# Reading the interface between a minibinder and a DUF2442 protein

Our target is a bacterial DUF2442 domain-containing protein, possibly just one domain of it: MPISAIARDPTAVEVTVTDDRLVVVLADGREIAAPLVWFPRLIEASAEARGNWRLIGRGQGIHWPDIDEDVSVASLLKAS

We start from this 92-residue minibinder: SLSPEQRERIAEILEQIQQHVAALAQSDGVAEIFYMSVAGLARRLRTKDIPREEVRRRIEFVRIFLRFLPASFSGAEEVERLIDEMEAIAAQ

Computed backbone of the complex, before any changes:
């Protein structure tokens, strides 16, 4: 049976910023990614600022306080 | 750096770009992210003194991002013209 037959939980649990992608792991095991060019503040941020993220809204959003950037998990899912 | 008048003109153009994608942004996630990015830049231009070179890079990112919108987006030609206008202002 595919894992997708289990109850979905589209909240973030891990975030990685690579050279060219924003990667988000969800509580239900899915991994979603978006081109980093969609997030200019993250492109221009230092490695330390990129790594200094926290979850908001119980994982419905991701916030980077050093650059005041917010990303919605719902928006990333709609864009996948 | 850009004058207050230049910043306001670019912000107004960004708002016109927002209007072109607003309907698509309600149902398409890429368009939603594009809409929010453009809105954020317009707000920063009105509230902060952003260096000219940063504004020019941000306009370039808007042009790059436009290419990610679905091919069915009917406003691409008009948005391209608006991007050209912003670049011309920022280059003055």
């Amino acid at each position: 049976m595919p894992i997708s037959a289990i109850a979905r939980d589209p909240t973030a649990v891990e975030v990685t910023v690579t050279d060219d992608r924003l990667v988000v792991v969800l509580a239900d095991g899915r991994e979603i990614a978006a081109p980093l060019v969609w997030f200019p503040r993250l492109i221009e941020a230092s490695a330390e600022a990129r790594g200094n993220w926290r979850l908001i809204g119980r994982g419905q959003g991701i916030h980077w306080p050093d650059i005041d950037e917010d990303v919605s998990v719902a928006s990333l899912l709609k864009a996948s | 750096s850009l004058s207050p008048e230049q910043r306001e003109r670019i912000a107004e153009i960004l708002e016109q770009i927002q209007q072109h994608v607003a309907a698509l942004a309600q149902s398409d996630g890429v368009a939603e992210i594009f809409y929010m990015s453009v809105a954020g830049l317009a707000r920063r231009l009105r509230t902060k003194d952003i260096p000219r070179e940063e504004v020019r890079r941000r306009i370039e990112f808007v042009r790059i991002f436009l290419r990610f919108l679905p091919a069915s987006f009917s406003g691409a030609e008009e948005v391209e013209r608006l991007i050209d206008e912003m670049e011309a202002i920022a280059a003055q």

The site centres on a stretch of the target running from P35 to E44, much of it helical. It includes the nonpolar V37, W38, F39, P40 and I43 and the charged R41 and E44. The target's D66 to D68 and a helical patch from S75 to A79 complete it. The binder meets this surface with its second and third helices.

Every structure here is a prediction, and every verdict on binding is drawn from those predictions, with nothing measured. We compare each design with the current lead, the best so far, which to begin with is the starting sequence.

## Around the target's W38 and P40

We begin with S37I, in the binder's second helix, and predicted affinity falls sharply. The serine only grazes the target's W38 and P40. With isoleucine there, no reliable bound arrangement emerges. A larger, branched side chain may simply not fit so close to the target.

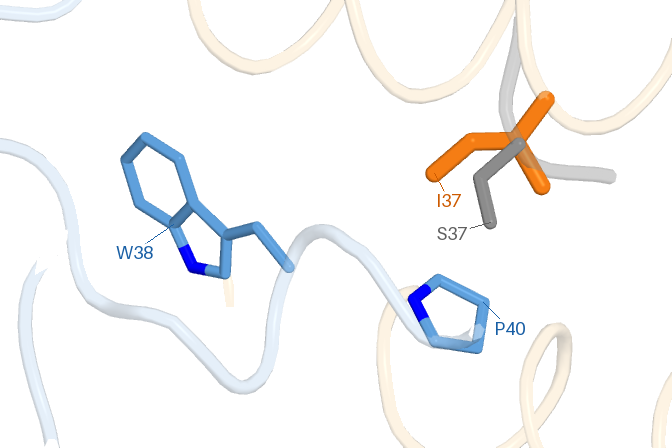
The binder's S37I mutation beside the target's W38 and P40, with the old side chain in gray, the new one in orange and target residues in blue. Throughout, dashed lines are the polar contacts of just the one model drawn; some don't hold up in repeat predictions, and the text doesn't count them.

On the third helix, F65L scores far below the current lead. The phenylalanine rests against the target's W38, and the leucine version cannot be placed on the target with confidence. Leucine is hydrophobic too, so the inference is that tryptophan needs the broad, flat partner that phenylalanine offers.

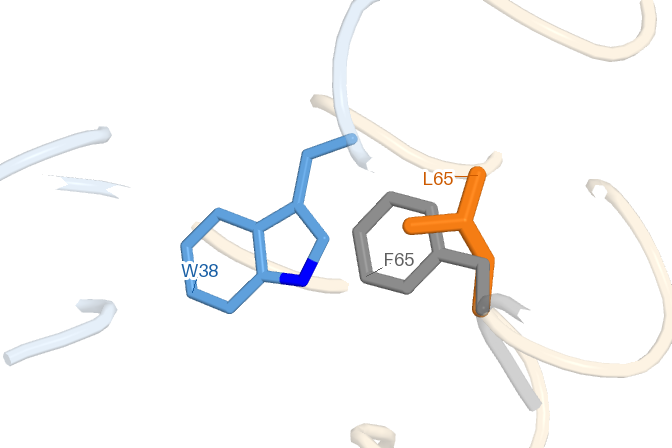
The binder's F65L mutation with the target's W38.

What about a different ring? F65H is predicted to impair binding severely, and again the complex is uncertain. Histidine is flat, but it is smaller and more polar, which probably makes it a poor cover for the target's W38.

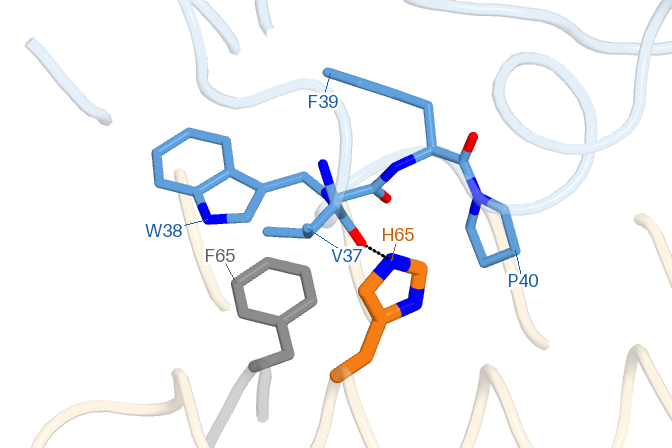
The binder's F65H mutation with the target's V37, W38, F39 and P40.

With R58S, also on the third helix, predicted affinity rises. The arginine packs against the target's P40, but it also brings a positive charge close to the target's R41. Serine makes no lasting contact, and a close approach between the binder's E54 and the target's E44 disappears as well. Relief from these like-charge pairs seems to be worth more than the lost packing. R58S becomes the current lead.

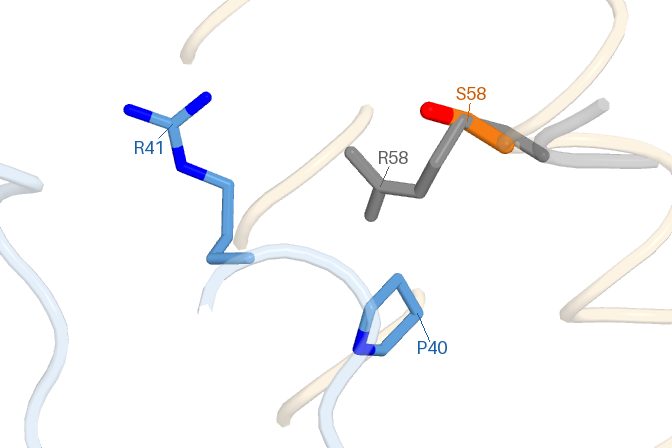
The binder's R58S mutation with the target's P40 and R41.

F68M, further along that helix, scores well below the new lead. The phenylalanine lies across the target's P35, V37 and W38. Methionine reaches all three, and the binder's F61 even picks up the target's V37, so the contacts alone don't explain the drop. Perhaps a flexible chain fills this spot less well than a rigid ring.

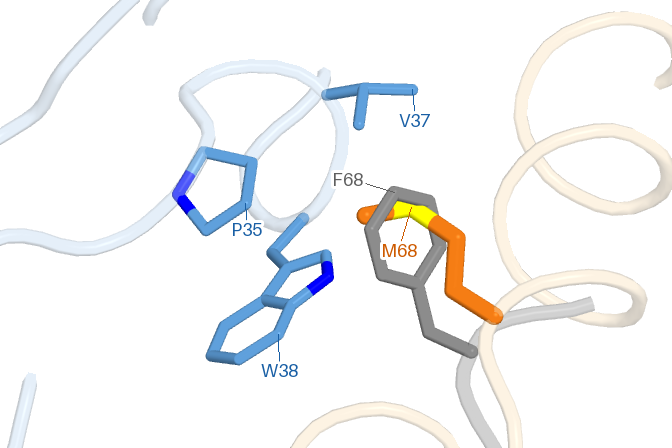
The binder's F68M mutation with the target's P35, V37 and W38.

Back at binder position 65, F65E brings a steep fall in predicted affinity. The ring that covers the target's W38 gives way to a carboxylate, and no dependable complex results. Burying a charge against a nonpolar surface is generally costly.

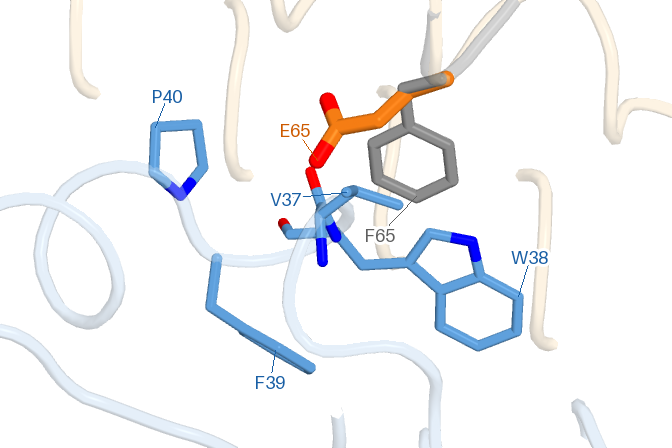
The binder's F65E mutation, laid onto the earlier design's pose, with the target's V37, W38, F39 and P40.

F68L is predicted to impair binding greatly. Where phenylalanine packs against the target's P35, V37 and W38, leucine only brushes the last two. It appears too short to span the patch.

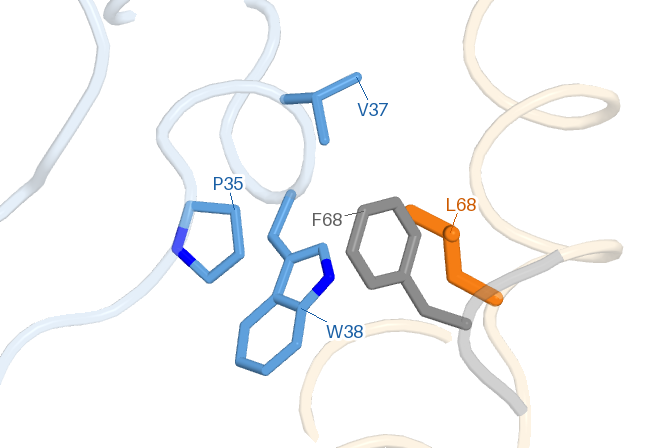
The binder's F68L mutation with the target's P35, V37 and W38.

F65Y adds just a hydroxyl, and it scores far below the current lead. Tyrosine still sits on the target's W38, and the binder's E32 gains packing against the target's S75. But the binder's I64 loses the target's V37, and its F68 loses the target's P35. The hydroxyl may push the helix out of its seat, so an aromatic ring alone is not enough here.

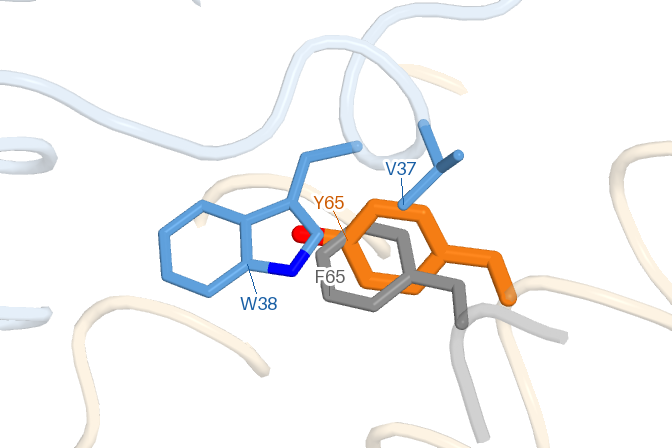
The binder's F65Y mutation with the target's V37 and W38.

## The third helix opposite the target's E44

Now make the same substitution one turn away: F61Y is predicted to improve binding. Phenylalanine here packs on the target's P40 and I43. Tyrosine keeps both, adds the target's V37 and E44, and forms a hydrogen bond to that glutamate. This position lies where nonpolar surface meets a charged group, so both ring and hydroxyl plausibly have a partner. The current lead is now R58S/F61Y.

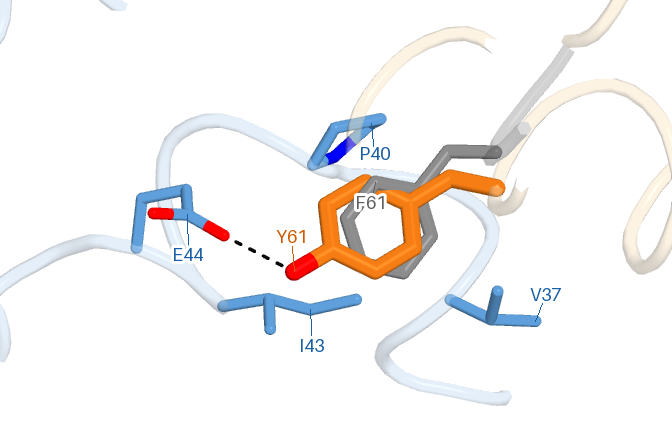
The binder's F61Y mutation with the target's V37, P40, I43 and E44.

Next door, E60R scores above that lead. Neither side chain makes a lasting contact with the target, and the differences appear on the binder's second helix. Its S37 gains a hydrogen bond to the backbone of the target's W38, and its R43 forms a salt bridge with the target's D68. The binder's R44 and K48 no longer crowd the target's R41 with like charge, although its R43 now does. The benefit seems indirect, perhaps through a small shift in how the helices sit. We carry R58S/E60R/F61Y forward.

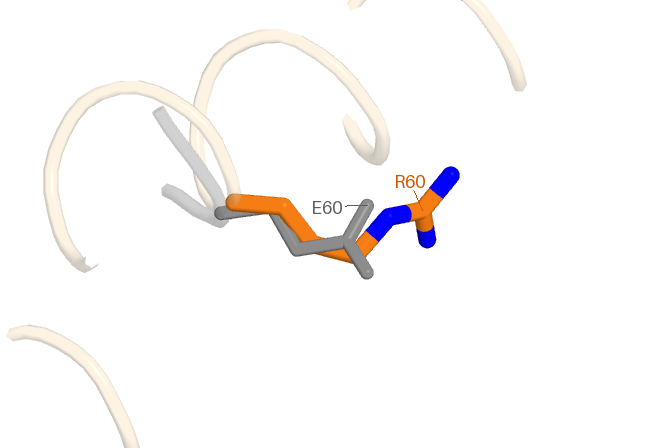
The binder's E60R mutation, with no target residue near enough to be drawn.

Predicted affinity falls a long way with R57Q. The arginine forms a salt bridge with the target's E44, which the neutral glutamine hardly reaches. Among other shifts, the binder's S37 loses its hydrogen bond and its R44 again comes close to the target's R41. The charge pair probably helps hold the wider interface in register.

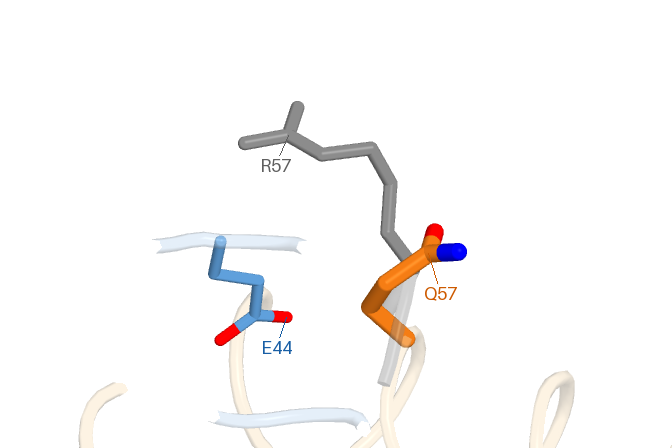
The binder's R57Q mutation with the target's E44.

## Polar edges and the central patch

E32Y, on the binder's second helix, is predicted to impair binding markedly. The glutamate makes a hydrogen bond to the target's S75 and a salt bridge with its K78. Tyrosine merely packs against S75. The binder's S37 hydrogen bond also goes, along with the bridge from its R43 to the target's D68. Bulk seems a poor exchange for well-matched polar contacts.

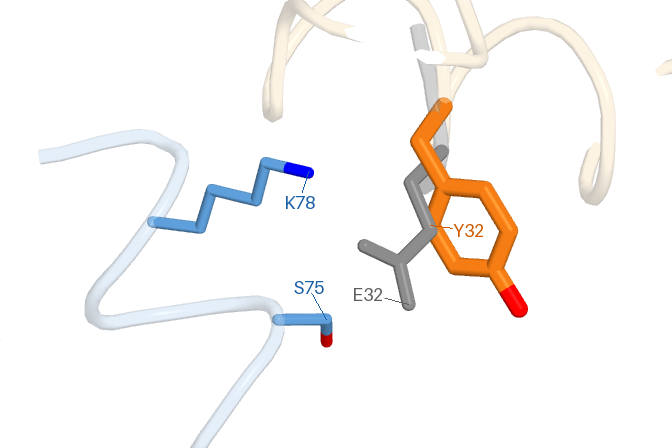
The binder's E32Y mutation with the target's S75 and K78.

Reversing a charge on the third helix with E54R gives a design that scores far below the current lead. In the lead, this glutamate packs against the target's E44 despite their like charges. Arginine keeps the packing and makes a salt bridge, so the contacts don't account for the result. An attractive-looking pair does not guarantee a better prediction.

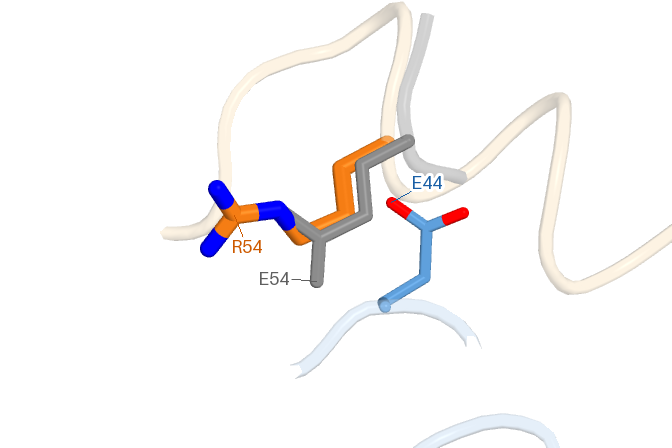
The binder's E54R mutation with the target's E44.

With F65N, predicted affinity drops heavily. The phenylalanine that covers the target's W38 becomes a small polar amide, and the binder finds no trustworthy placement. Together with leucine, histidine, glutamate and tyrosine, this suggests a need for a ring that is both large and entirely nonpolar.

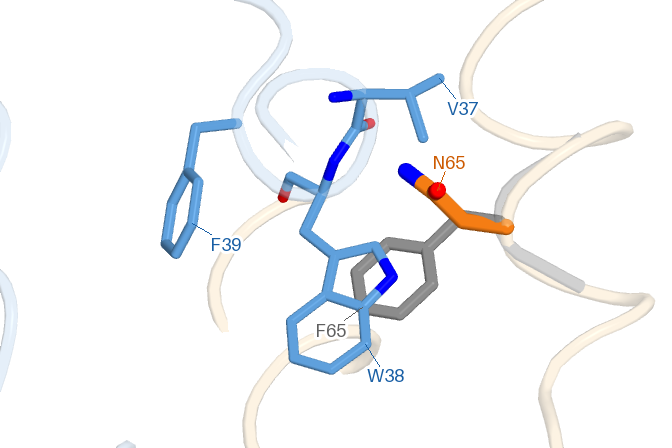
The binder's F65N mutation, laid onto the earlier design's pose, with the target's V37, W38 and F39.

E32A scores below the current lead, though by a smaller margin than E32Y. Alanine loses the links to the target's S75 and K78 and makes no stable contact in their place. Since no bulk is added, this points to the glutamate's own interactions as useful.

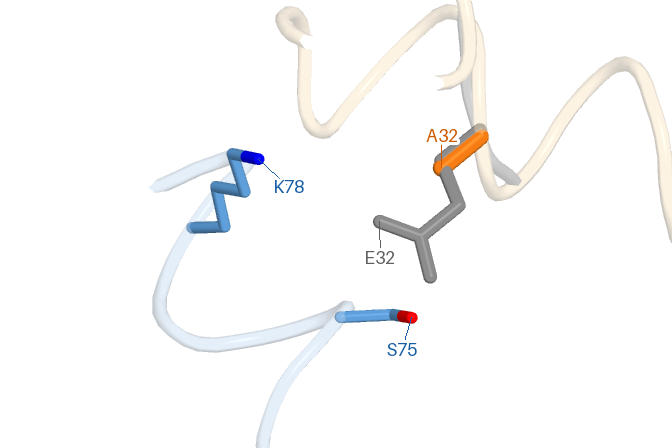
The binder's E32A mutation with the target's S75 and K78.

G40Y, in the second helix, is predicted to impair binding severely. The glycine's backbone forms a hydrogen bond with the target's R41, while the tyrosine version yields no convincing complex. Such a close backbone approach likely leaves no room for a large ring.

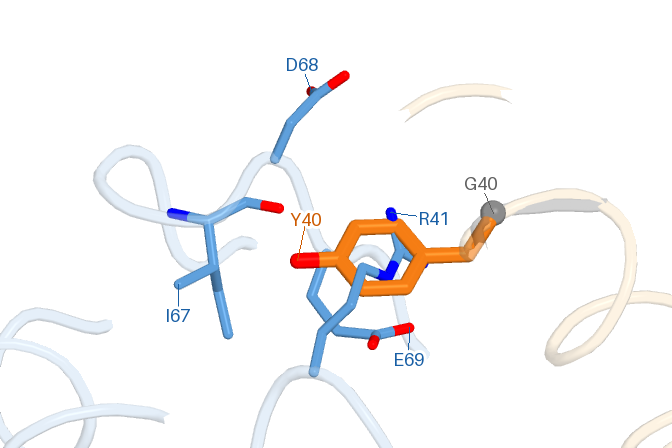
The binder's G40Y mutation, laid onto the earlier design's pose, with the target's R41, I67, D68 and E69.

F68L comes up again, now on the R58S/E60R/F61Y background, and predicted affinity falls sharply. Here phenylalanine packs on the target's P35 and W38, whereas leucine rests only on its V37. Contacts shift elsewhere too, including loss of the binder's S37 hydrogen bond. In both backgrounds, leucine seems unable to cover what the ring covers.

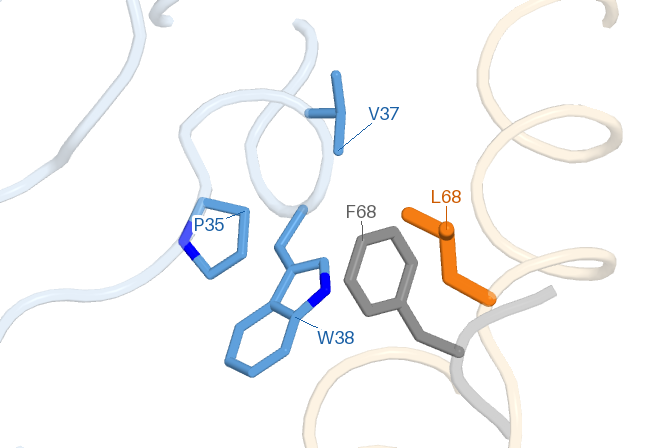
The binder's F68L mutation in this background, with the target's P35, V37 and W38.

D28S, in the loop before the binder's second helix, scores below the current lead. Both aspartate and serine make only glancing contact with the target's K78, so the contacts offer little explanation. Losing a longer-range attraction to that lysine is one possibility.

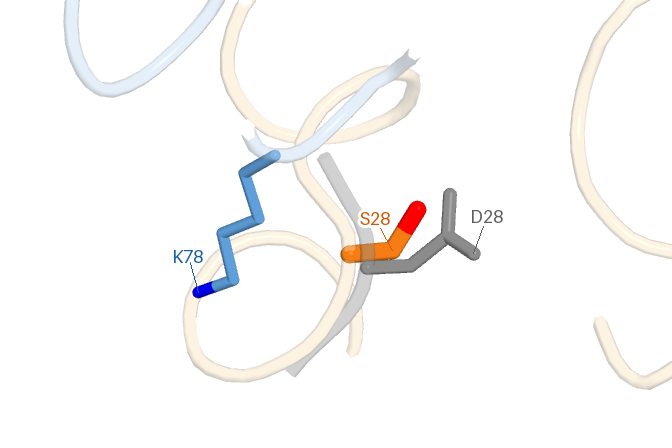
The binder's D28S mutation with the target's K78.

## What this target wants

The best design overall is R58S/E60R/F61Y, which scores far above the start and has a confidently predicted interface. Its sequence is: SLSPEQRERIAEILEQIQQHVAALAQSDGVAEIFYMSVAGLARRLRTKDIPREEVRRSIRYVRIFLRFLPASFSGAEEVERLIDEMEAIAAQ

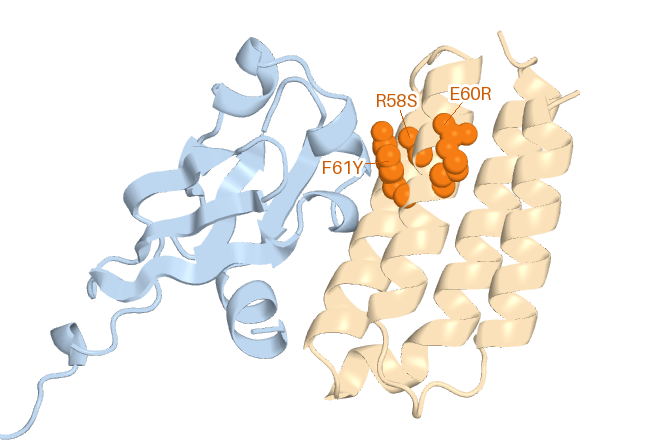
The whole final complex, with the target in pale blue, the binder in pale orange and the side chains that differ from the start as orange spheres.

The predictions favor a nonpolar centre built around the target's W38. On the binder, F65 covers that tryptophan and F68 spans it and the target's P35, and every replacement tried for either phenylalanine scores far lower. The binder's V30, I33 and I64 add packing, though none is tested here. At position 61, tyrosine is preferred to phenylalanine, apparently because it can both pack and hydrogen-bond to the target's E44.

Around that centre, the predictions favor keeping the binder's R57 opposite the target's E44, its E32 against the target's S75 and K78, and its D28 nearby. They prefer serine to arginine at binder position 58, near the target's R41, and arginine to glutamate at position 60, away from direct contact.

What they disfavor is bulk at the binder's S37 and G40, smaller or more polar substitutes for its two central phenylalanines, and flipping its E54 to arginine, however inviting that salt bridge looks.